Student: How does a small protein grip a surface that mixes greasy side chains with charged ones and trails off into a flexible tail? That is the problem posed by the ubiquitin-like protein NEDD8, the target of this 77-residue minibinder.

The target sequence is: MLIKVKTLTGKEIEIDIEPTDKVDRIKERVEEKEGIPPQQQRLIFSGKQMNDDKTAQDYKVQGGSVLHLVLALRGGLLL

The starting binder is: MEEFVARFGSESDKKQVREFWRIALREPGLTLAEFKRRRKAVLRERGGIEDEDELDDIGDDHVRDFMMIREDIRRNQ

Backbone model:
């Protein structure tokens, strides 16, 4: 299913995921498109931050859903 | 500033570093609490975050990023 990921600057990217995909896999798809390491990514849906170990379906993400992406730079600077 | 920014690999990372760098230079008296309040407002308005605990968590991450940038400025005077 196709979903949109929107940054704080208003940039939108579109990624194709499956309902059974874990959030960490979704972050890998974002990395493929944007070059942002998953460790720097915070994904938000329905007002809440998504946990890496849960699936898109656990958060009830559907085709056409908009996820928000927020960056945390320290995550990319650790060791 | 540009040497520090070059350590970050994506354009999105570099843009965020430059933004925080400008704030640190232009507002040297800005408290971390005030920075966090502003950051939480941005996260609410543009980040789609509604939960106050999540706003605090991510806001604290951004405060830590801001502190790192401010310390780099201080060291390089």

Tutor: It has to cover nonpolar surface while finding partners for the polar groups it hides from water. All the structures and outcomes we discuss are computed predictions, not measurements. Each mutant is compared with the baseline, the best design so far.

Student: Binder Arg64, in helix 4, lies against target Arg74, positive beside positive. Were the binder to carry p.Arg64Gln, how would it fare?

Tutor: Likely on par with the baseline, which stays. Gln64 still touches target Arg74, so the repulsion it removes probably costs little.

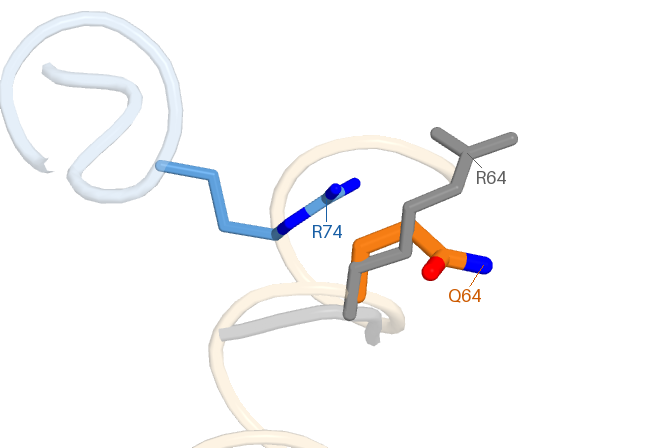
The p.Arg64Gln edit beside target Arg74, with the old side chain gray, the new one orange and the target blue. In every panel, a dashed line is a polar contact in that particular model; the text goes by what most predictions agree on, which may be fewer bonds.

Student: Binder Gly47, in helix 3, grazes target Leu8, Ile44, His68 and Val70, while binder Asp72, in helix 4, has no steady partner. Evaluate p.Gly47Ala/p.Asp72Tyr: better, worse or equivalent?

Tutor: A better binder by prediction, and both edits carry forward. Ala47 rests on target His68, Tyr72 makes no lasting contact, and binder Glu50 loses its packing and backbone hydrogen bond with target Gly47. Alanine may steady the helix and fill a small gap, but neither edit can be credited alone.

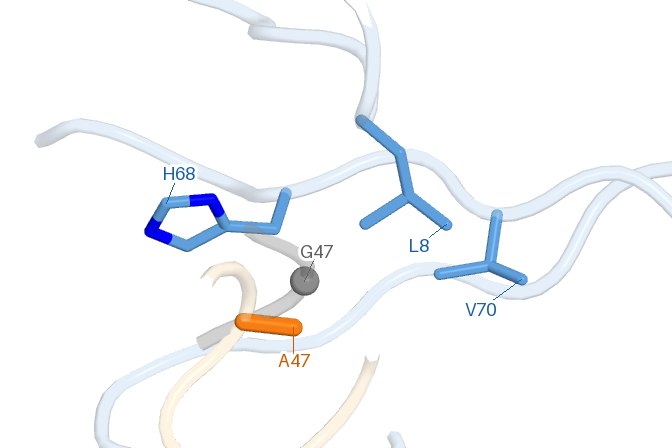
The p.Gly47Ala edit with target Leu8, His68 and Val70.

Student: Binder Asp61, in helix 4, forms a salt bridge with target Arg42 and touches target Ala72. Is p.Asp61Ile a stronger binder?

Tutor: No, it is predicted to be far weaker, so Asp61 stays. The mutant cannot be placed reliably on the target. Isoleucine has no charge to offer the arginine, which suggests that the salt bridge is an anchor.

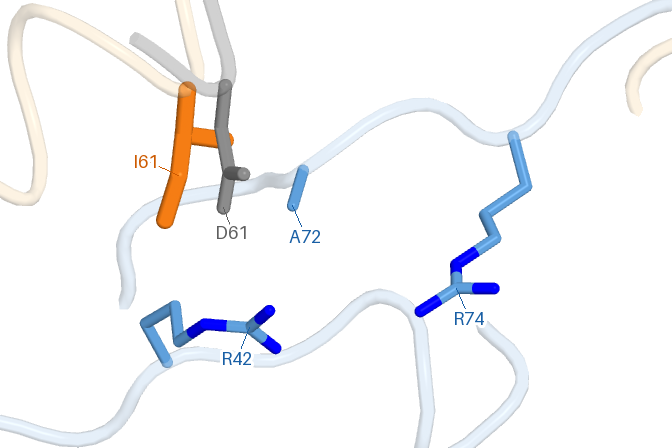
The p.Asp61Ile edit with target Arg42, Ala72 and Arg74.

Student: Binder Arg7, in helix 1, only brushes target Leu78 and Leu79. Predict the consequence of p.Arg7Tyr for engagement.

Tutor: Probably weaker engagement, so the edit is dropped. Tyr7 lies against target Leu79, and binder Met68 gains contact with target Arg74. These added contacts do not explain the decline.

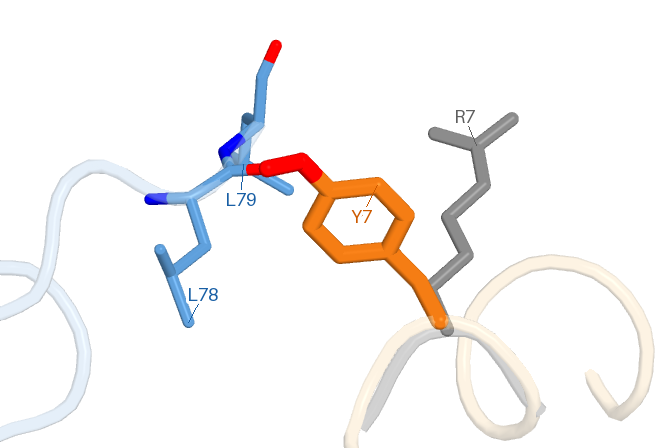
The p.Arg7Tyr edit near target Leu78 and Leu79.

Student: Binder Glu54, in helix 4, skims target Gly47, Lys48 and Gln49. In what direction, if any, would p.Glu54Leu move binding?

Tutor: Upward in the predictions, making this the new baseline. Leu54 settles against target Gln49, although binder Asp57 loses a salt bridge to target Arg42 and binder Ile58 leaves target Gln49. Leucine plausibly suits this edge because it covers nonpolar atoms without the cost of stripping water from a charge.

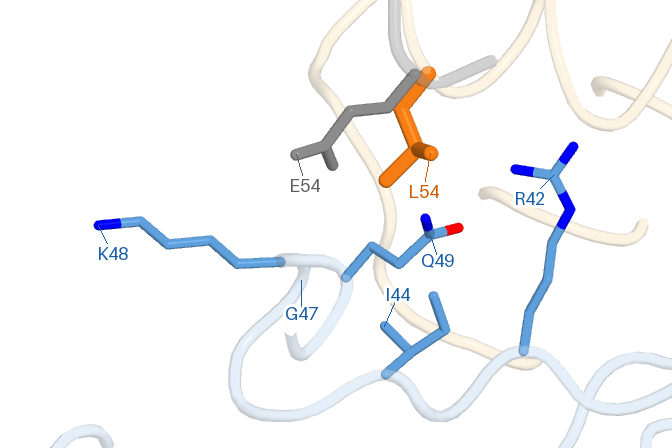
The p.Glu54Leu edit with target Gly47, Lys48 and Gln49.

Student: Binder Ser12, in helix 2, touches target Ile36. How would a binder carrying p.Ser12Glu fare?

Tutor: Likely better than the baseline, which it replaces. Glu12 hydrogen-bonds to target Thr7 and Thr9 and lies against target Thr7, Lys11 and Ile36. Binder Lys15 and Met68 pick up target Thr9 and Leu73, respectively, while binder Gln16 loses its hydrogen bond to the backbone of target Leu71. Reaching the threonines may outweigh sitting near the like charge of target Glu34.

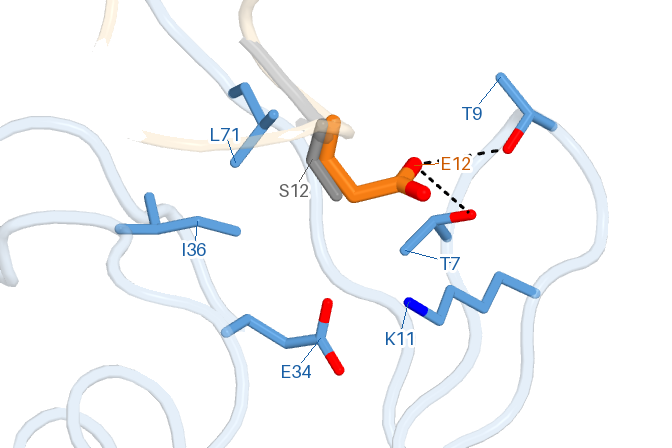
The p.Ser12Glu edit among target Thr7, Thr9, Lys11, Glu34 and Ile36.

Student: In binder helix 4, Asp57 now just grazes target Arg42, and Ile58 presses against it. Is p.Asp57Glu/p.Ile58Asn better, worse or equivalent?

Tutor: A far worse binder, as computed, so neither edit is kept. No trustworthy bound arrangement emerges. Asparagine may remove nonpolar support for the arginine, or the longer glutamate may fit badly; this pair cannot separate the two.

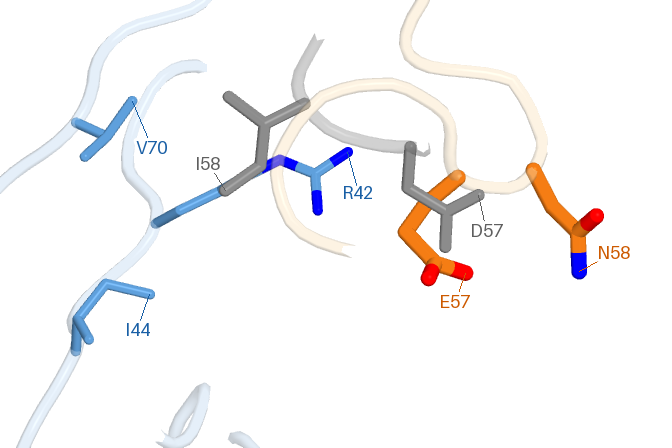
The p.Asp57Glu/p.Ile58Asn mutant overlaid on the baseline pose, with target Arg42, Ile44 and Val70.

Student: Binder Glu12 reaches target Thr7, Thr9, Lys11 and Ile36. Is p.Glu12Asp a stronger binder?

Tutor: No, it is expected to be weaker, and Glu12 stays. Asp12 forms a salt bridge with target Lys11 and remains by target Ile36 and Glu34, but loses the threonine hydrogen bonds. Binder Lys15 also leaves target Thr9. With the charge unchanged, shorter reach is the likely difficulty.

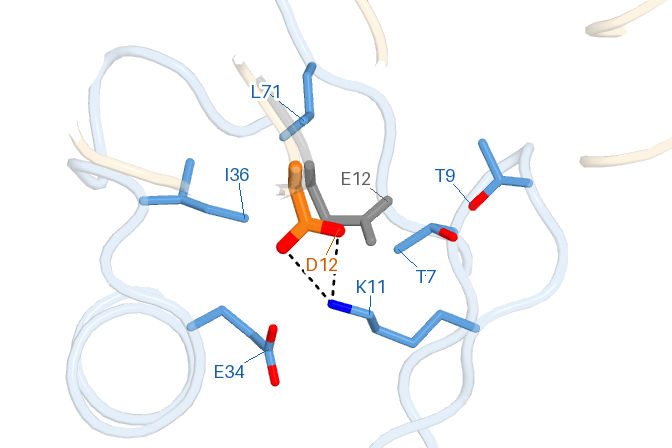
The p.Glu12Asp edit among target Thr7, Thr9, Lys11, Glu34 and Ile36.

Student: Binder Arg26, in helix 2, has no stable target contact, while binder Met68, in helix 4, touches target Leu73 and Gly75. What would p.Arg26Lys/p.Met68Ile do to engagement?

Tutor: Probably nothing, so the baseline stands. Neither new residue holds a target contact, but binder Phe8 gains target Leu77 and binder Gln16 regains its bond to target Leu71. The methionine's contacts seem minor or replaceable.

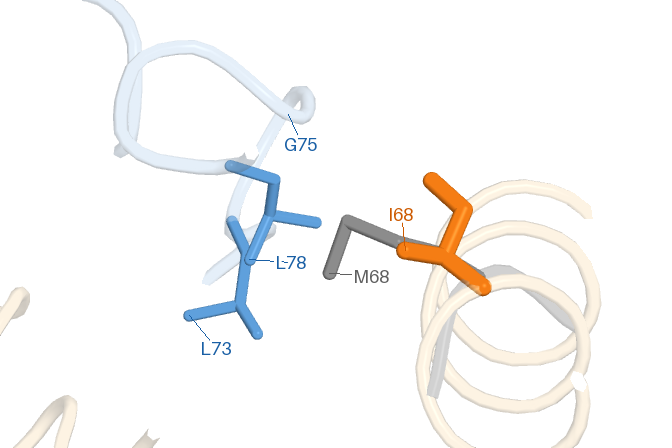
The p.Met68Ile edit near target Leu73, Gly75 and Leu78.

Student: Binder Asp65, in helix 4, lies against target Leu73 and hydrogen-bonds to its backbone. Which way, if any, would p.Asp65Lys move binding?

Tutor: Downward, by prediction, so Asp65 remains. Lys65 still touches target Leu73 but loses the hydrogen bond, and binder Phe8, Asp13 and Val17 all lose that leucine as contacts shift. Lysine's side chain cannot accept a hydrogen bond, and its charge may be unwelcome near target Arg74.

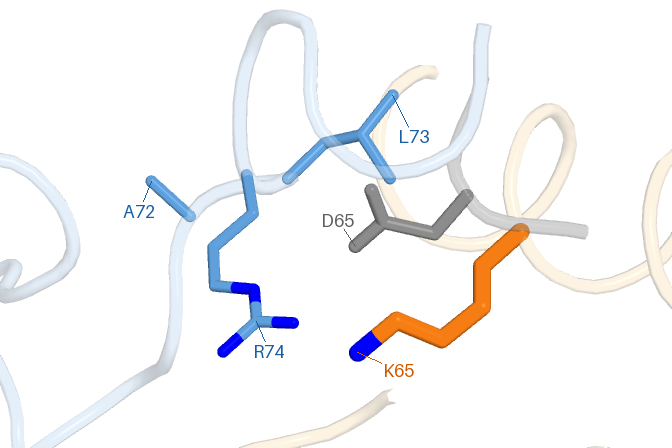
The p.Asp65Lys edit beside target Ala72, Leu73 and Arg74.

Student: Binder Leu54 rests on target Gln49. Were the binder to carry p.Leu54Phe, how would it compare?

Tutor: Likely far worse than the baseline, which keeps leucine. Phe54 touches target Ile44 as well as Gln49, while binder Met68 loses target Leu73. The contacts alone do not explain so large a drop, though the rigid ring may be too bulky here.

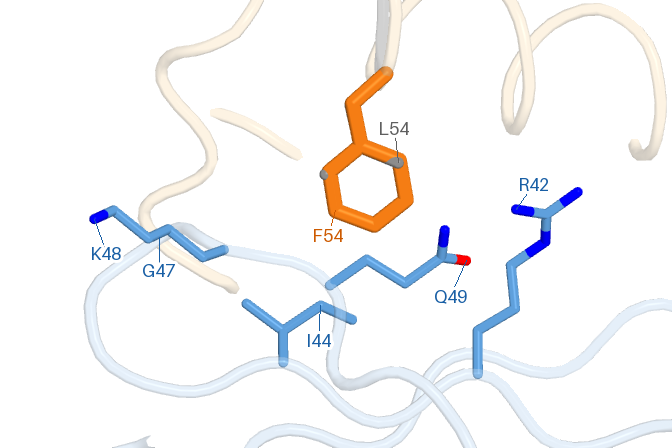
The p.Leu54Phe edit with target Ile44, Lys48 and Gln49.

Student: Binder Asp13, in helix 2, touches target Leu73. Evaluate p.Asp13Leu: better, worse or equivalent?

Tutor: A better binder in the models, and the new baseline. Leu13 nestles among target Ile36, Gln40 and Leu71. Binder Gln16 and Asp65 gain hydrogen bonds to the target backbone at Leu71 and Arg74, respectively, while binder Glu12 leaves target Ile36. This largely nonpolar patch probably accommodates leucine more readily than a carboxylate.

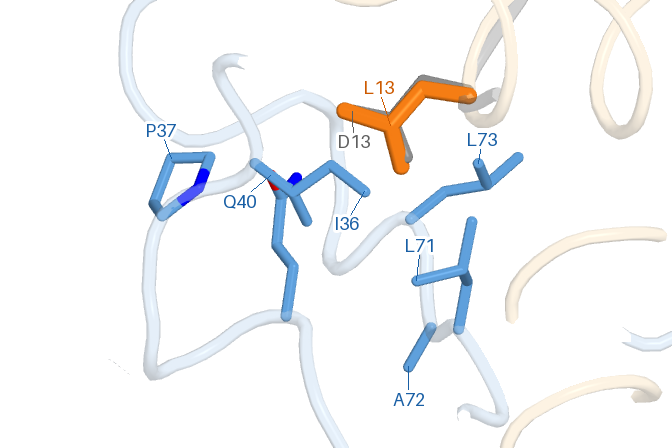
The p.Asp13Leu edit among target Ile36, Gln40, Leu71 and Leu73.

Student: Binder Glu12 bonds to target Thr7 and Thr9. Gln16, on the same binder helix, bonds to the backbone of target Leu71 and touches target Leu73. Is p.Glu12Ala/p.Gln16Phe stronger?

Tutor: No, it is predicted to be equivalent and is not adopted. Those hydrogen bonds disappear; Ala12 touches target Ile36, and Phe16 covers target Leu71 and Leu73. New nonpolar packing may offset the lost polar contacts, but neither edit is seen alone.

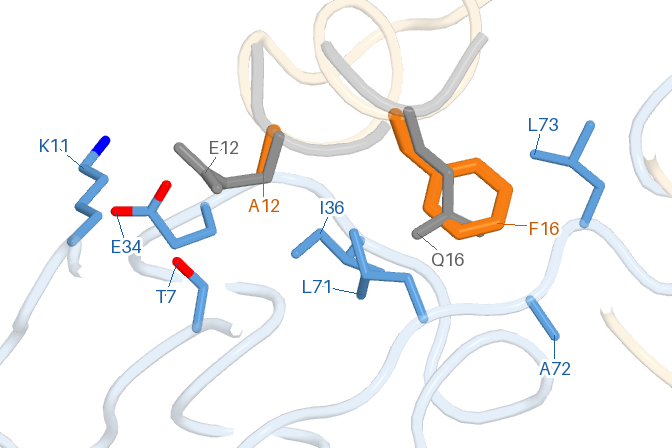
The p.Glu12Ala/p.Gln16Phe edits with target Thr7, Ile36, Leu71 and Leu73.

Student: Binder Phe8, in a loop, lies against target Leu73 and Gly76. Predict the consequence of p.Phe8Val.

Tutor: Probably no change in engagement, so Phe8 stays. Val8 keeps target Leu73, and binder Phe4 and Arg7 gain contacts along the target's tail. Others lapse, including binder Leu13 with target Ile36. The gains and losses may balance, leaving the ring dispensable.

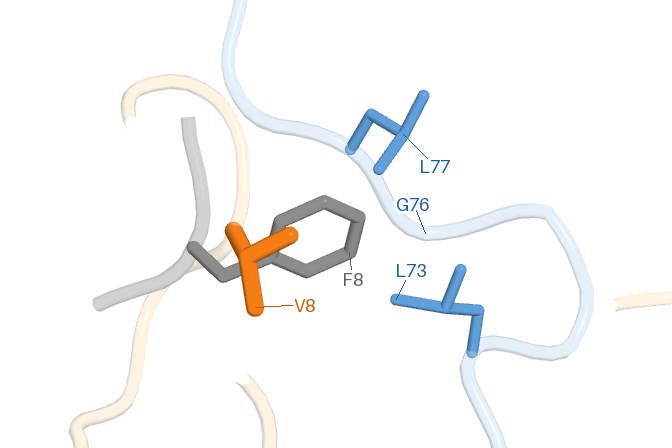
The p.Phe8Val edit with target Leu73, Gly76 and Leu77.

Student: Binder Ile69, in helix 4, scarcely reaches target Leu73. In what direction, if any, would p.Ile69Met move binding?

Tutor: Predicted binding stays put, as does the baseline. Met69 makes the same glancing contact, so this position seems too peripheral for the swap to matter.

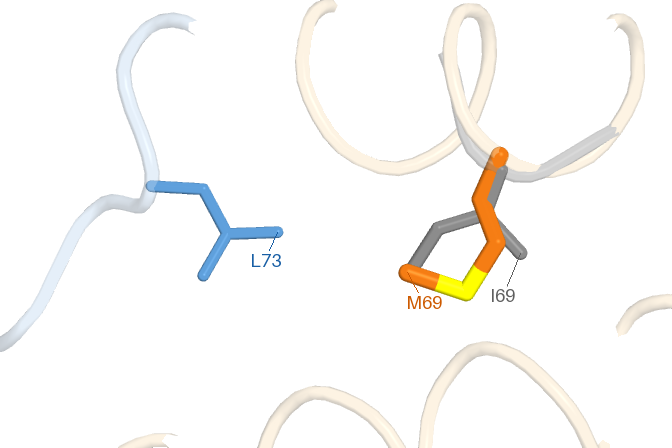
The p.Ile69Met edit near target Leu73.

Student: Binder Arg7 has no steady target contact in this baseline. How would p.Arg7Lys fare?

Tutor: Likely on par, so Arg7 is retained. Lys7 finds no lasting partner either. Given the tyrosine result, a flexible, positive side chain may suit this position, though the contacts do not show why.

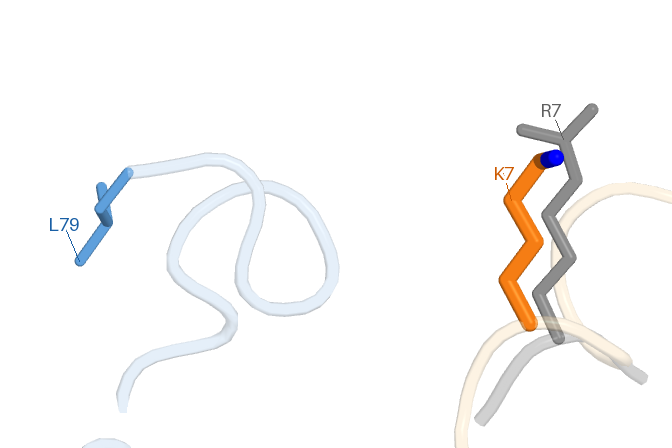
The p.Arg7Lys edit with target Leu79.

Student: Binder Leu13 sits among target Ile36, Gln40 and Leu71. Is p.Leu13Phe a stronger binder?

Tutor: No, it is modelled as weaker, and leucine stays. Phe13 keeps those partners and adds target Ala72 and Leu73, but binder Phe8, Ser10 and Val17 lose target Gly76, Gly35 and Leu73, respectively. The larger ring may push its neighbours away from the target.

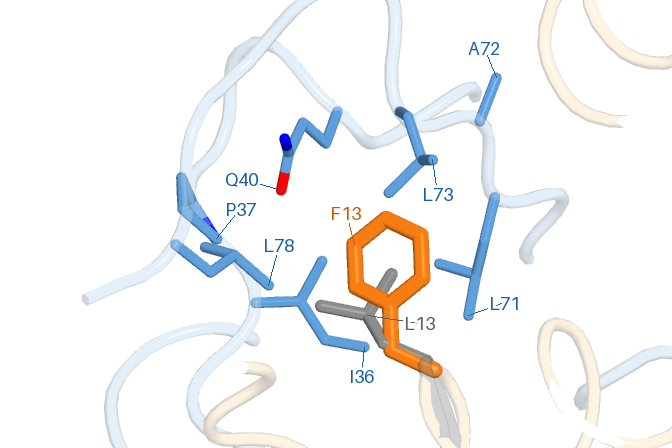
The p.Leu13Phe edit among target Ile36, Gln40, Leu71, Ala72 and Leu73.

Student: Which design ranks best overall?

Tutor: The one carrying p.Ser12Glu/p.Asp13Leu/p.Gly47Ala/p.Glu54Leu/p.Asp72Tyr. It is predicted to bind far better than the start, with a confidently modelled interface.

Its sequence is: MEEFVARFGSEELKKQVREFWRIALREPGLTLAEFKRRRKAVLRERAGIEDEDLLDDIGDDHVRDFMMIREYIRRNQ

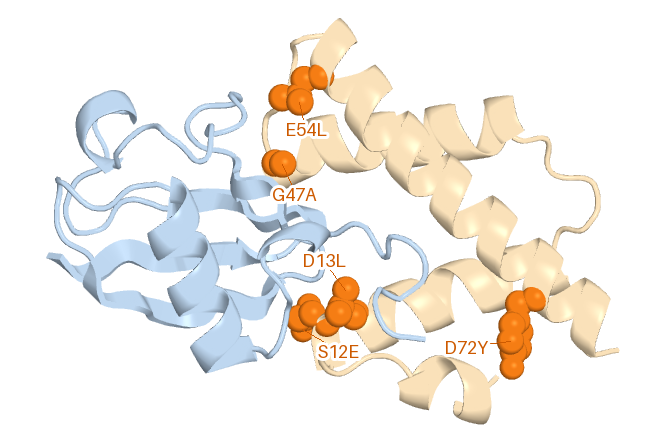
The whole final complex, with the target pale blue, the binder pale orange and side chains that differ from the start as orange spheres.

Student: So what does this target want from a binder?

Tutor: The predictions favor acidic side chains facing its arginines and the backbone of its tail. Binder Asp61 pairs with target Arg42 and Arg74, binder Asp57 and Ile58 give target Arg42 a countercharge and nonpolar support, and binder Asp65 bonds to the backbone of target Leu73 and Arg74. Binder Gln16 and His62 bond to the backbone of target Leu71.

They also favor medium-sized nonpolar residues, with binder Leu13 against target Ile36 and Leu71, and binder Leu54 against target Lys48 and Gln49. At binder position 12, glutamate ranks above serine and aspartate, probably because it reaches the target's threonines. Binder Leu43, Arg46, Ala47 and Ile49 cover the target's patch of Leu8, Ile44, His68 and Val70, though no mutant isolates their contributions.

The predictions disfavor replacing the acid with a nonpolar residue at binder position 61 or a positive one at 65, swapping 57 and 58 together for glutamate and asparagine, and placing aromatic rings at 7, 13 or 54. Each of those rings touches more of the target yet ranks lower, so fit appears to matter more than added contact.